# Fitting a nanobody to an NTF2 family protein

How does a binder cover a greasy patch while also satisfying the charges around it? This site, on a nuclear transport factor 2 (NTF2) family protein from Aquirufa, posed that problem: its helices presented hydrophobic side chains close to acids and lysines.

Target sequence: MKKIIMLMAVATALFSCGQKQDSAASTTEASADSIGGTFTSTDEKSQIIQNQIKAAFANDTTYKWDEIADNIVVYYPGDTIPDTKGKKAYVAEFATNSQIWENPNFSFLRVITLKMNNGETWTNLWGIWNVKGKYTGKNVSLNVHQALKWENDKIVEEIHFYDTKLIVDEFAAMKAAEKK

Starting nanobody: QVQLVESGGGLVQAGGSLRLSCAVSGRTDDIYGSGWFRQAPGKEREFVATIIRVNGNTLYADSVKGRFTISRDTAKNMVFLQMNSLKIEDTALYYCAVRVIRISDDGTSLTRRYYWGQGTQVTVSS

Here is the predicted structure of the unmutated complex.
Amino acid sequence: MKKIIMLMAVATALFSCGQKQDSAASTTEASADSIGGTFTSTDEKSQIIQNQIKAAFANDTTYKWDEIADNIVVYYPGDTIPDTKGKKAYVAEFATNSQIWENPNFSFLRVITLKMNNGETWTNLWGIWNVKGKYTGKNVSLNVHQALKWENDKIVEEIHFYDTKLIVDEFAAMKAAEKK
Amino acid sequence: QVQLVESGGGLVQAGGSLRLSCAVSGRTDDIYGSGWFRQAPGKEREFVATIIRVNGNTLYADSVKGRFTISRDTAKNMVFLQMNSLKIEDTALYYCAVRVIRISDDGTSLTRRYYWGQGTQVTVSS
């Protein structure tokens, strides 16, 4: 579920970027490290993701999602083709999250934006997402990672990594409750 | 494969009422939730209301709370939006949406899909 995953992607801790070096000055190896780059945790894109997470956990219906591109695609764990297509679907997930998950939080979170030498910009987060499933009644803690690709200051791609079993169990319990 | 067809839009005076309907067909067993969204000219599509299939719990945008009511008929695979006390700012193209969630046969993964109708126009005049 995209909102679950977005909520797993919630809020804190700024890291000082390590050493920054834009080594575009190397003339002998013009394409040698095209996927290398610099990173920081205190830049505006990292802050936008932290704010998005905060709004999602608060179920803030006034949040505008301006950072989400109209053509956004989302990959959940195991997807080789995008599961969610478009901003409309992306935002729709936000509206229903509180009906499934209770008290989402991160007990650990790192958000870092990488600017790659090939011109790509990615924000990555790692954390431990905690929540209570409303249908199983169980507490869930998951190690999660998300990678978010930016184009023209909008997020166009979001890729999720986590063990799916506990998420699947919650949706299975919800579906089973209907059949009673 | 899920298909949605909206109906019930039209021209109505401010303060009036309309009832939108959405007929859902195809593979409906895995529908987790249903909702209504709207898009005014020049604006982003926005959330209006949702209803969770399993227990009927509803959620509304603050701008429509107390005036709009979402409901469903699961036997007929219908979703409805009763819109009362309509305002000029409610003028928009209204879309029905359903969310389909399927659990893999081995129980290890999910797929998620949204299906949308083509929309029905609601125009509120003064």

Numbering runs sequentially along each chain, without an antibody scheme. Initially, binder Y32, I101, I103 and L110 gathered around target F171, while binder D30, R53 and R99 paired with target K175, E178 and E93, respectively.

All structures and binding effects here were computed, and experiments might tell a different story. Each variant was built on the best design so far, called the baseline, and compared with it.

## Y32N, R99I and L110K

Combining Y32N, R99I and L110K sharply decreased predicted affinity. In the baseline, binder Y32 and L110 lay against target F171 and its hydrophobic neighbours, and binder R99 formed a salt bridge with target E93. The variant could not be placed reliably. Losing a ring, removing a charge pair and putting lysine on a greasy surface could each have hurt.

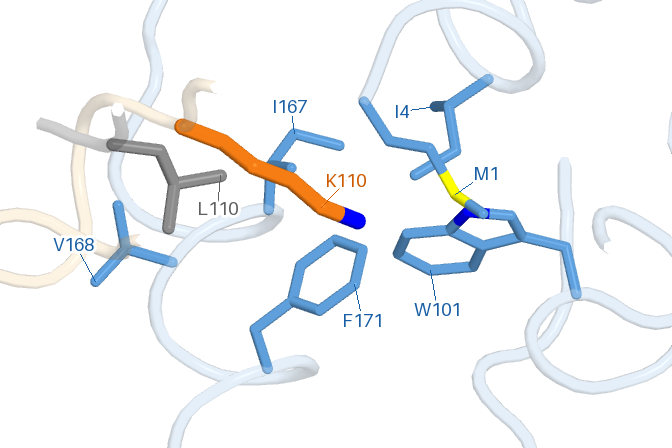
L110K laid onto the baseline pose near target I167, V168 and F171, with the old side chain gray, the new one orange and target residues blue. The close-ups each come from a single predicted structure, whose polar contacts are dashed; only those that persist from model to model count as bonds in the text.

## T50V and S109L

Predicted affinity decreased with T50V and S109L. Binder T50 had rested on target T96, while binder S109 only grazed target T164 and V168. Both edits traded a hydroxyl for hydrocarbon, but without a dependable pose the cause remained unclear.

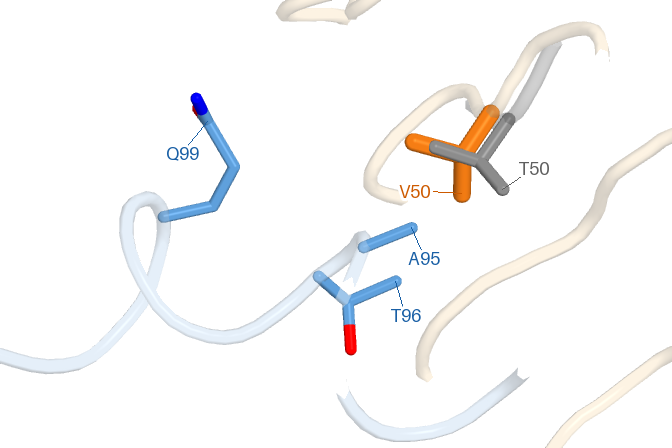
T50V beside target A95, T96 and Q99.

## Y32R and R112L

Y32R with R112L brought a large decrease in predicted affinity. Binder Y32 had covered target I100, F171 and M174, a surface probably ill suited to arginine's charge. Binder R112 had leaned on target Y76 and D83, with a backbone hydrogen bond to the latter. No trustworthy pose emerged to show what replaced these contacts.

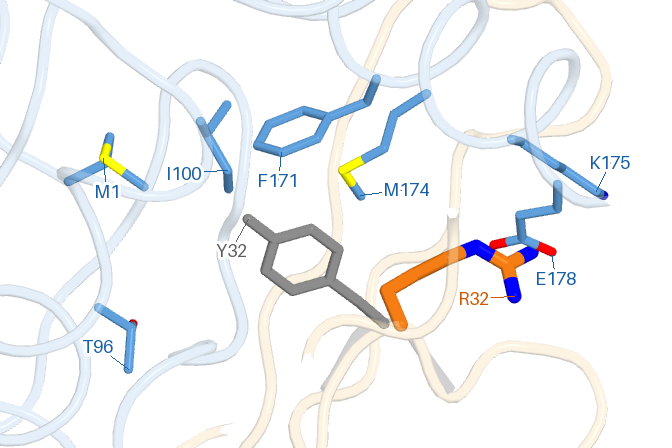
Y32R near target I100, F171 and M174.

## L59V and R112Y

With L59V and R112Y, predicted affinity decreased steeply. Binder L59 had touched target A95, which a shorter valine might struggle to reach. Tyrosine at binder position 112 removed a positive charge near target D83. The variant's placement was too uncertain to establish whether either change mattered.

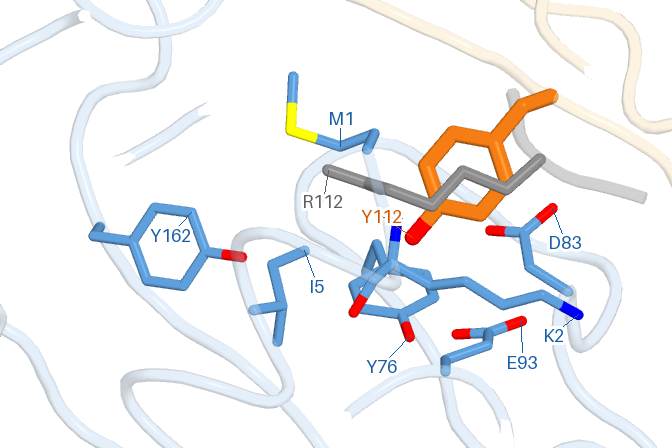
R112Y near target Y76, D83 and Y162.

## G33Y, I52F and R99K

G33Y, I52F and R99K increased predicted affinity, and this variant became the baseline. Binder G33 had made no lasting contact, whereas Y33 reached target T96. Binder F52 kept isoleucine's contact with target Q99 and also met T96. Binder K99 preserved the salt bridge to target E93, although it sat near the similarly charged target K85. The added rings plausibly filled space along the helix, but no edit could be credited individually.

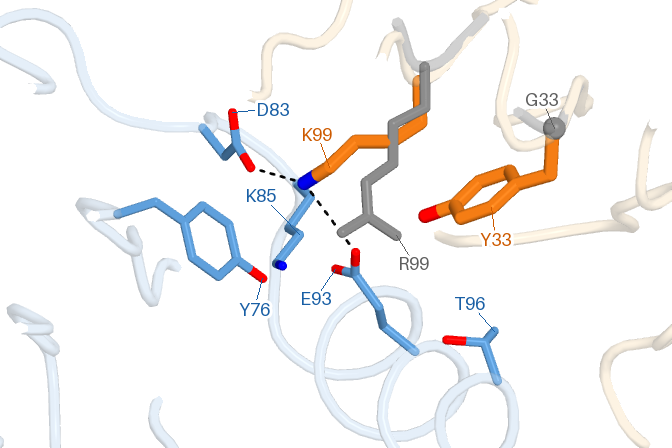
R99K and G33Y, with the old binder laid onto the new pose, near target K85, E93 and T96.

## R53K and R113I

The pair R53K and R113I decreased predicted affinity. Binder K53 retained arginine's packing and salt bridge with target E178. Binder R113 had only brushed target I81 and D83 in this baseline, and I113 found no consistent partner. Elsewhere, binder Y32 lost contact with target I100. The contacts at the edited positions explained little of the decline.

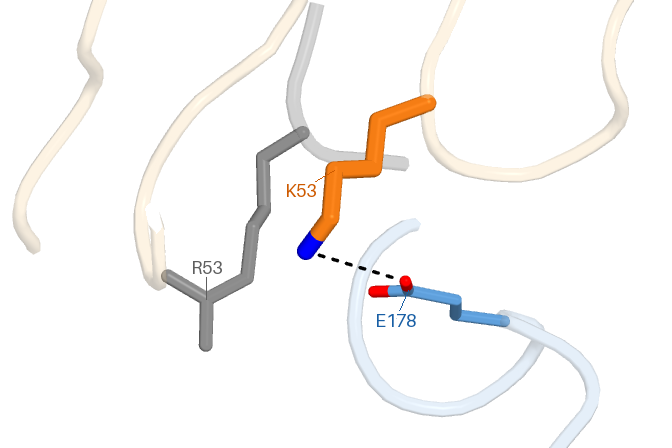
R53K beside target E178.

## R112Q and Y114F

Predicted affinity increased with R112Q and Y114F, and both edits were carried forward. Binder Q112 lay against target Y76, as arginine had. Binder Y114 had been only loosely engaged, but F114 settled onto target K85 and A89 and made a backbone hydrogen bond to target D83. Shedding the hydroxyl may have let the ring sit closer, though the pose also shifted and the edits were not tried separately.

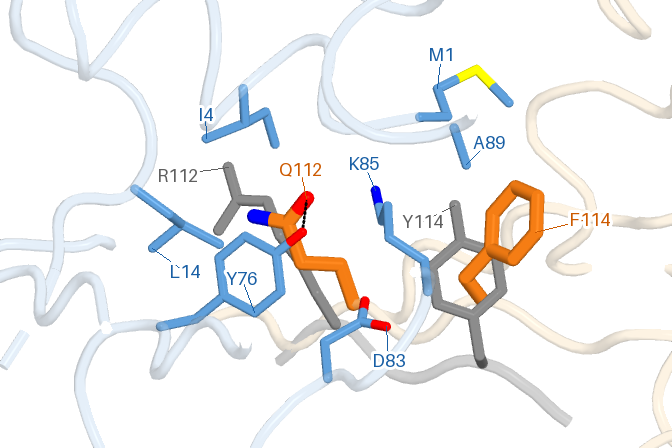
R112Q and Y114F among target Y76, D83, K85 and A89.

## Y33F and L110D

Y33F plus L110D decreased predicted affinity. In the new baseline, binder Y33 hydrogen bonded to target E93; F33 could not, and instead lay against target T96, Q99 and I100. Binder L110 had contacted target T164, I167 and F171, while D110 met V168 and F171 and lost the backbone hydrogen bond to T164. The pose moved, rearranging framework contacts. Stripping water from a carboxylate on that nonpolar surface was probably costly.

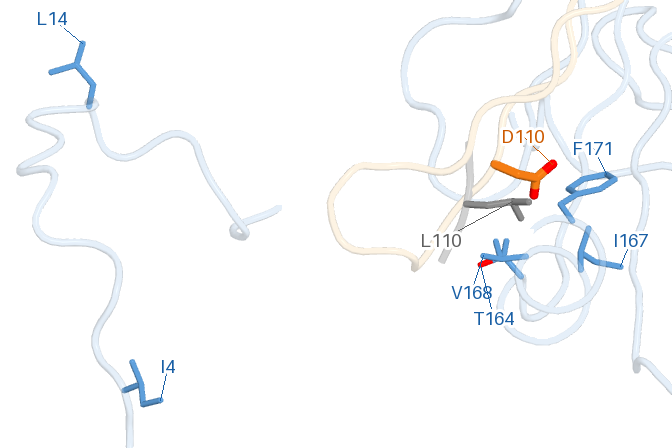
L110D near target T164, I167, V168 and F171.

## D29G, Y32K and F114W

A large decrease in predicted affinity followed D29G, Y32K and F114W. Binder position 29 stayed marginal to target K175. Binder Y32 had nestled against target M1, I100 and M174, whereas K32 merely skimmed I100 and F171. Binder W114 kept phenylalanine's contacts and added a hydrogen bond to target E93. As the pose shifted, binder F52 left target T96 for I100 and M174. The lost tyrosine packing may have outweighed these gains.

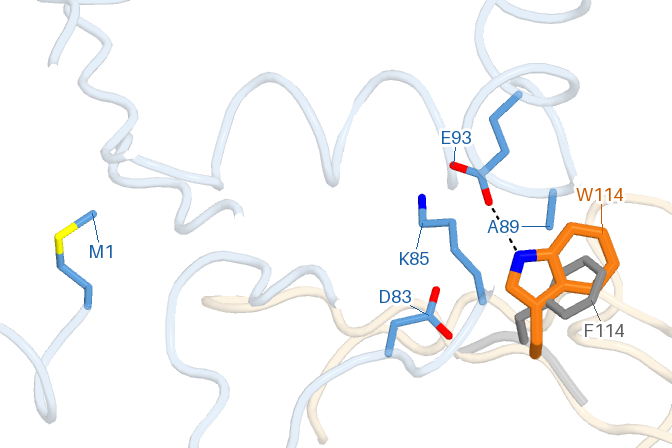
F114W beside target D83, K85, A89 and E93.

## Y33F and I101N

Predicted affinity decreased when Y33F was paired with I101N. Binder F33 touched target E93 and T96 but lacked tyrosine's hydrogen bond. Binder N101 still met target F171, now offering a polar amide in place of isoleucine's hydrocarbon, and binder L110 lost its packing against target T164. A contact can persist while its chemistry becomes less suitable, which may have happened at binder position 101.

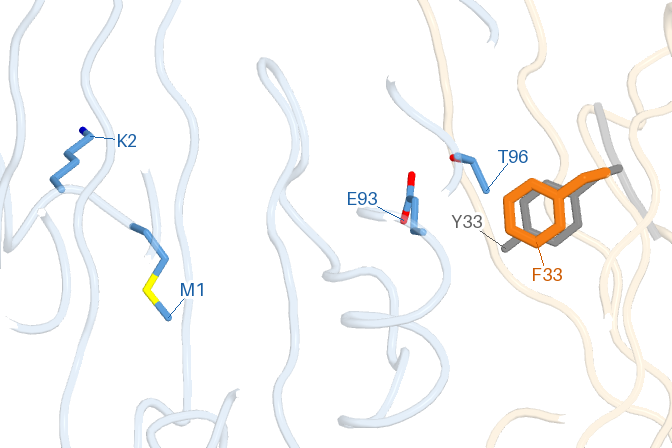
Y33F near target E93 and T96.

## V54N, N57T and G107N

Together, V54N, N57T and G107N decreased predicted affinity. Binder V54 had fitted among target Y135, M174, A177 and E178, with a backbone-to-backbone hydrogen bond to K179. Its replacement hydrogen bonded to target Y135 and the E178 backbone, but packed less broadly and lost the K179 bond. Binder T57 touched target Q99 without asparagine's hydrogen bond, and binder position 107 remained peripheral. Binder E44 also lost its salt bridge to target K88. The new polar contacts apparently did not repay these losses.

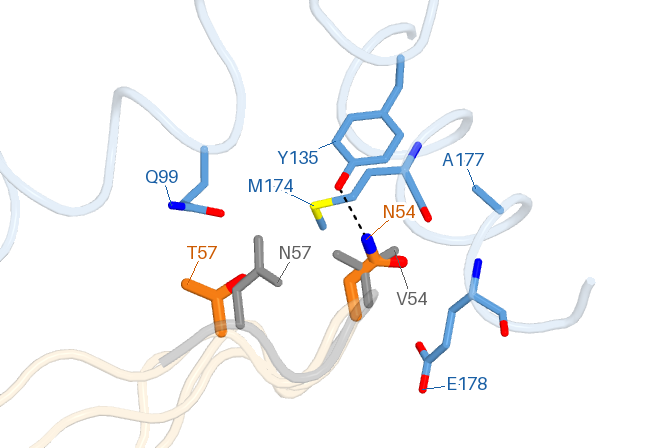
V54N and N57T near target Q99, Y135, M174 and E178.

## D30Q, S109Q and L110K

D30Q, S109Q and L110K greatly decreased predicted affinity. Binder D30 had formed a salt bridge with target K175, which neutral glutamine cannot reproduce, while binder S109 had hardly engaged the target. L110K again brought charge to a position facing target I167 and F171. That mismatch was a plausible cause, though no reliable pose was available to support it.

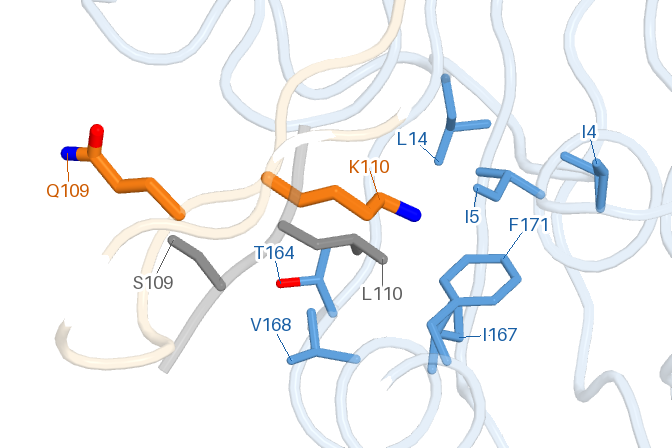
L110K and S109Q near target T164, I167, V168 and F171.

## F52I and Q112R

Restoring starting residues through F52I and Q112R decreased predicted affinity. Binder position 52 still contacted target T96 and Q99, and binder position 112 still met target Y76. The losses appeared elsewhere: binder V54's backbone bond to target K179 and binder W116's packing against target A89. These edits may have subtly altered how the nanobody sat.

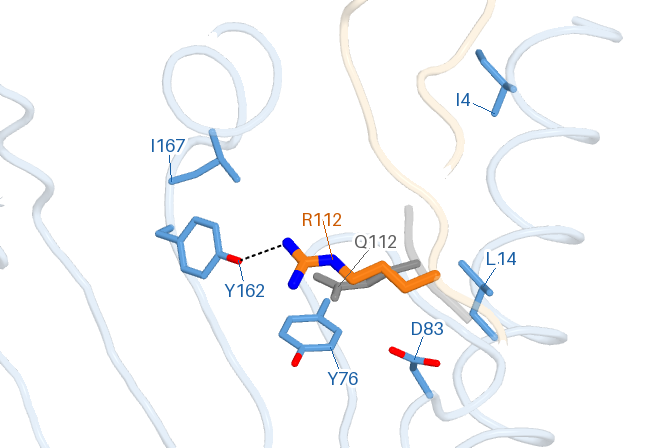
Q112R near target Y76, D83 and Y162.

## Y32F, Y33F and Q112R

Predicted affinity decreased sharply with Y32F, Y33F and Q112R. Binder F32 stayed against target I100 and M174, exchanging M1 for F171. Binder F33 touched target T96 without bonding to E93, and binder R112 remained on target Y76. Binder L59 and L110 lost packing against target A95 and T164, respectively. The missing hydroxyls may have mattered, but the contacts did not fully explain so large a drop.

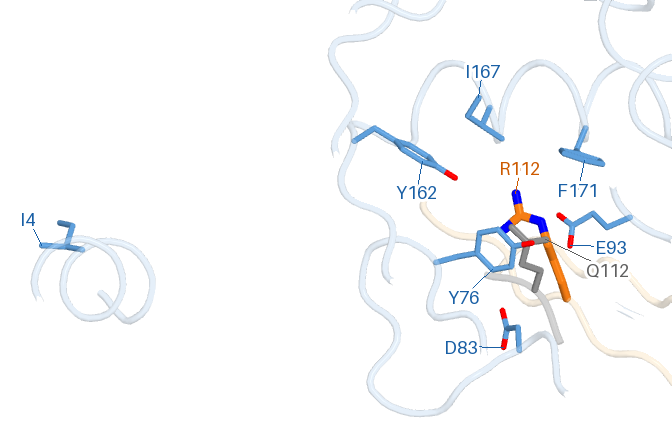
Q112R with target Y76, D83, E93 and F171.

## K99L, T108D and S109L

K99L, T108D and S109L produced a steep decrease in predicted affinity. In this baseline, binder K99 formed a salt bridge with target D83, hydrogen bonded to target Y76 and touched target M1. Leucine's side chain could supply neither polar interaction, a likely cost. Binder T108 and S109 had sat at the fringe near target T164 and V168. The variant's binding arrangement remained unresolved.

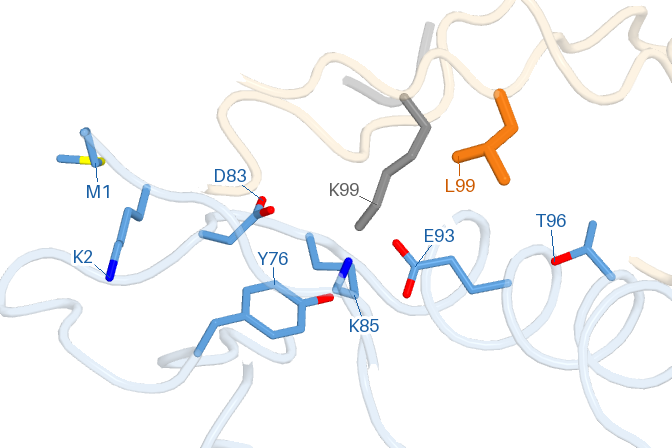
K99L among target Y76, D83, K85 and E93.

## The final design: G33Y, I52F, R99K, R112Q and Y114F

The best design carried G33Y, I52F, R99K, R112Q and Y114F, which together gave a large increase in predicted affinity over the starting nanobody.

Final sequence: QVQLVESGGGLVQAGGSLRLSCAVSGRTDDIYYSGWFRQAPGKEREFVATIFRVNGNTLYADSVKGRFTISRDTAKNMVFLQMNSLKIEDTALYYCAVKVIRISDDGTSLTQRFYWGQGTQVTVSS

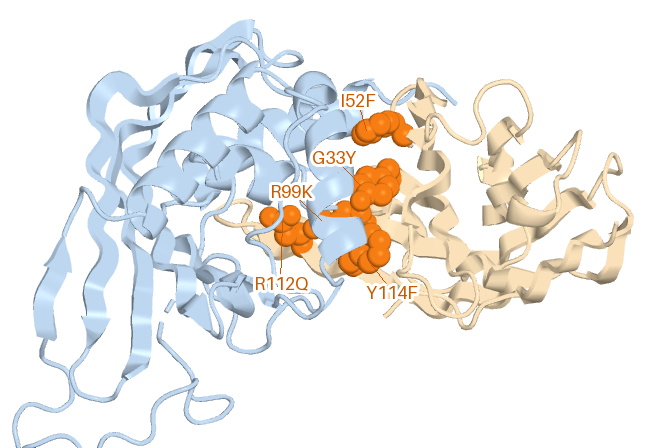
The final complex, with the target pale blue, the binder pale orange and the side chains that differ from the start as orange spheres.

## What this target wants from a binder

The predictions favored hydrophobic coverage of the target helix bearing F171 and M174, supplied by binder Y32, V54, I101, I103 and L110. Along the target stretch from K85 to Q99, they favored aromatic side chains: binder F52 and F114 for packing, and Y33 with its hydroxyl available to target E93.

Around that packing, the preferred design kept a positive side chain at binder position 99 near target D83 and E93, and neutral Q112 against target Y76. It also retained salt bridges from binder D30 and R53 to target K175 and E178.

The predictions disfavored variants with charge at binder positions 32 or 110, asparagine at 54 or 101, an aliphatic residue at 99, a bulkier residue at 109, or phenylalanine replacing Y32 or Y33. Because edits always came in groups, these preferences remained inferences, but they pointed toward keeping the greasy patch covered and the nearby charges paired.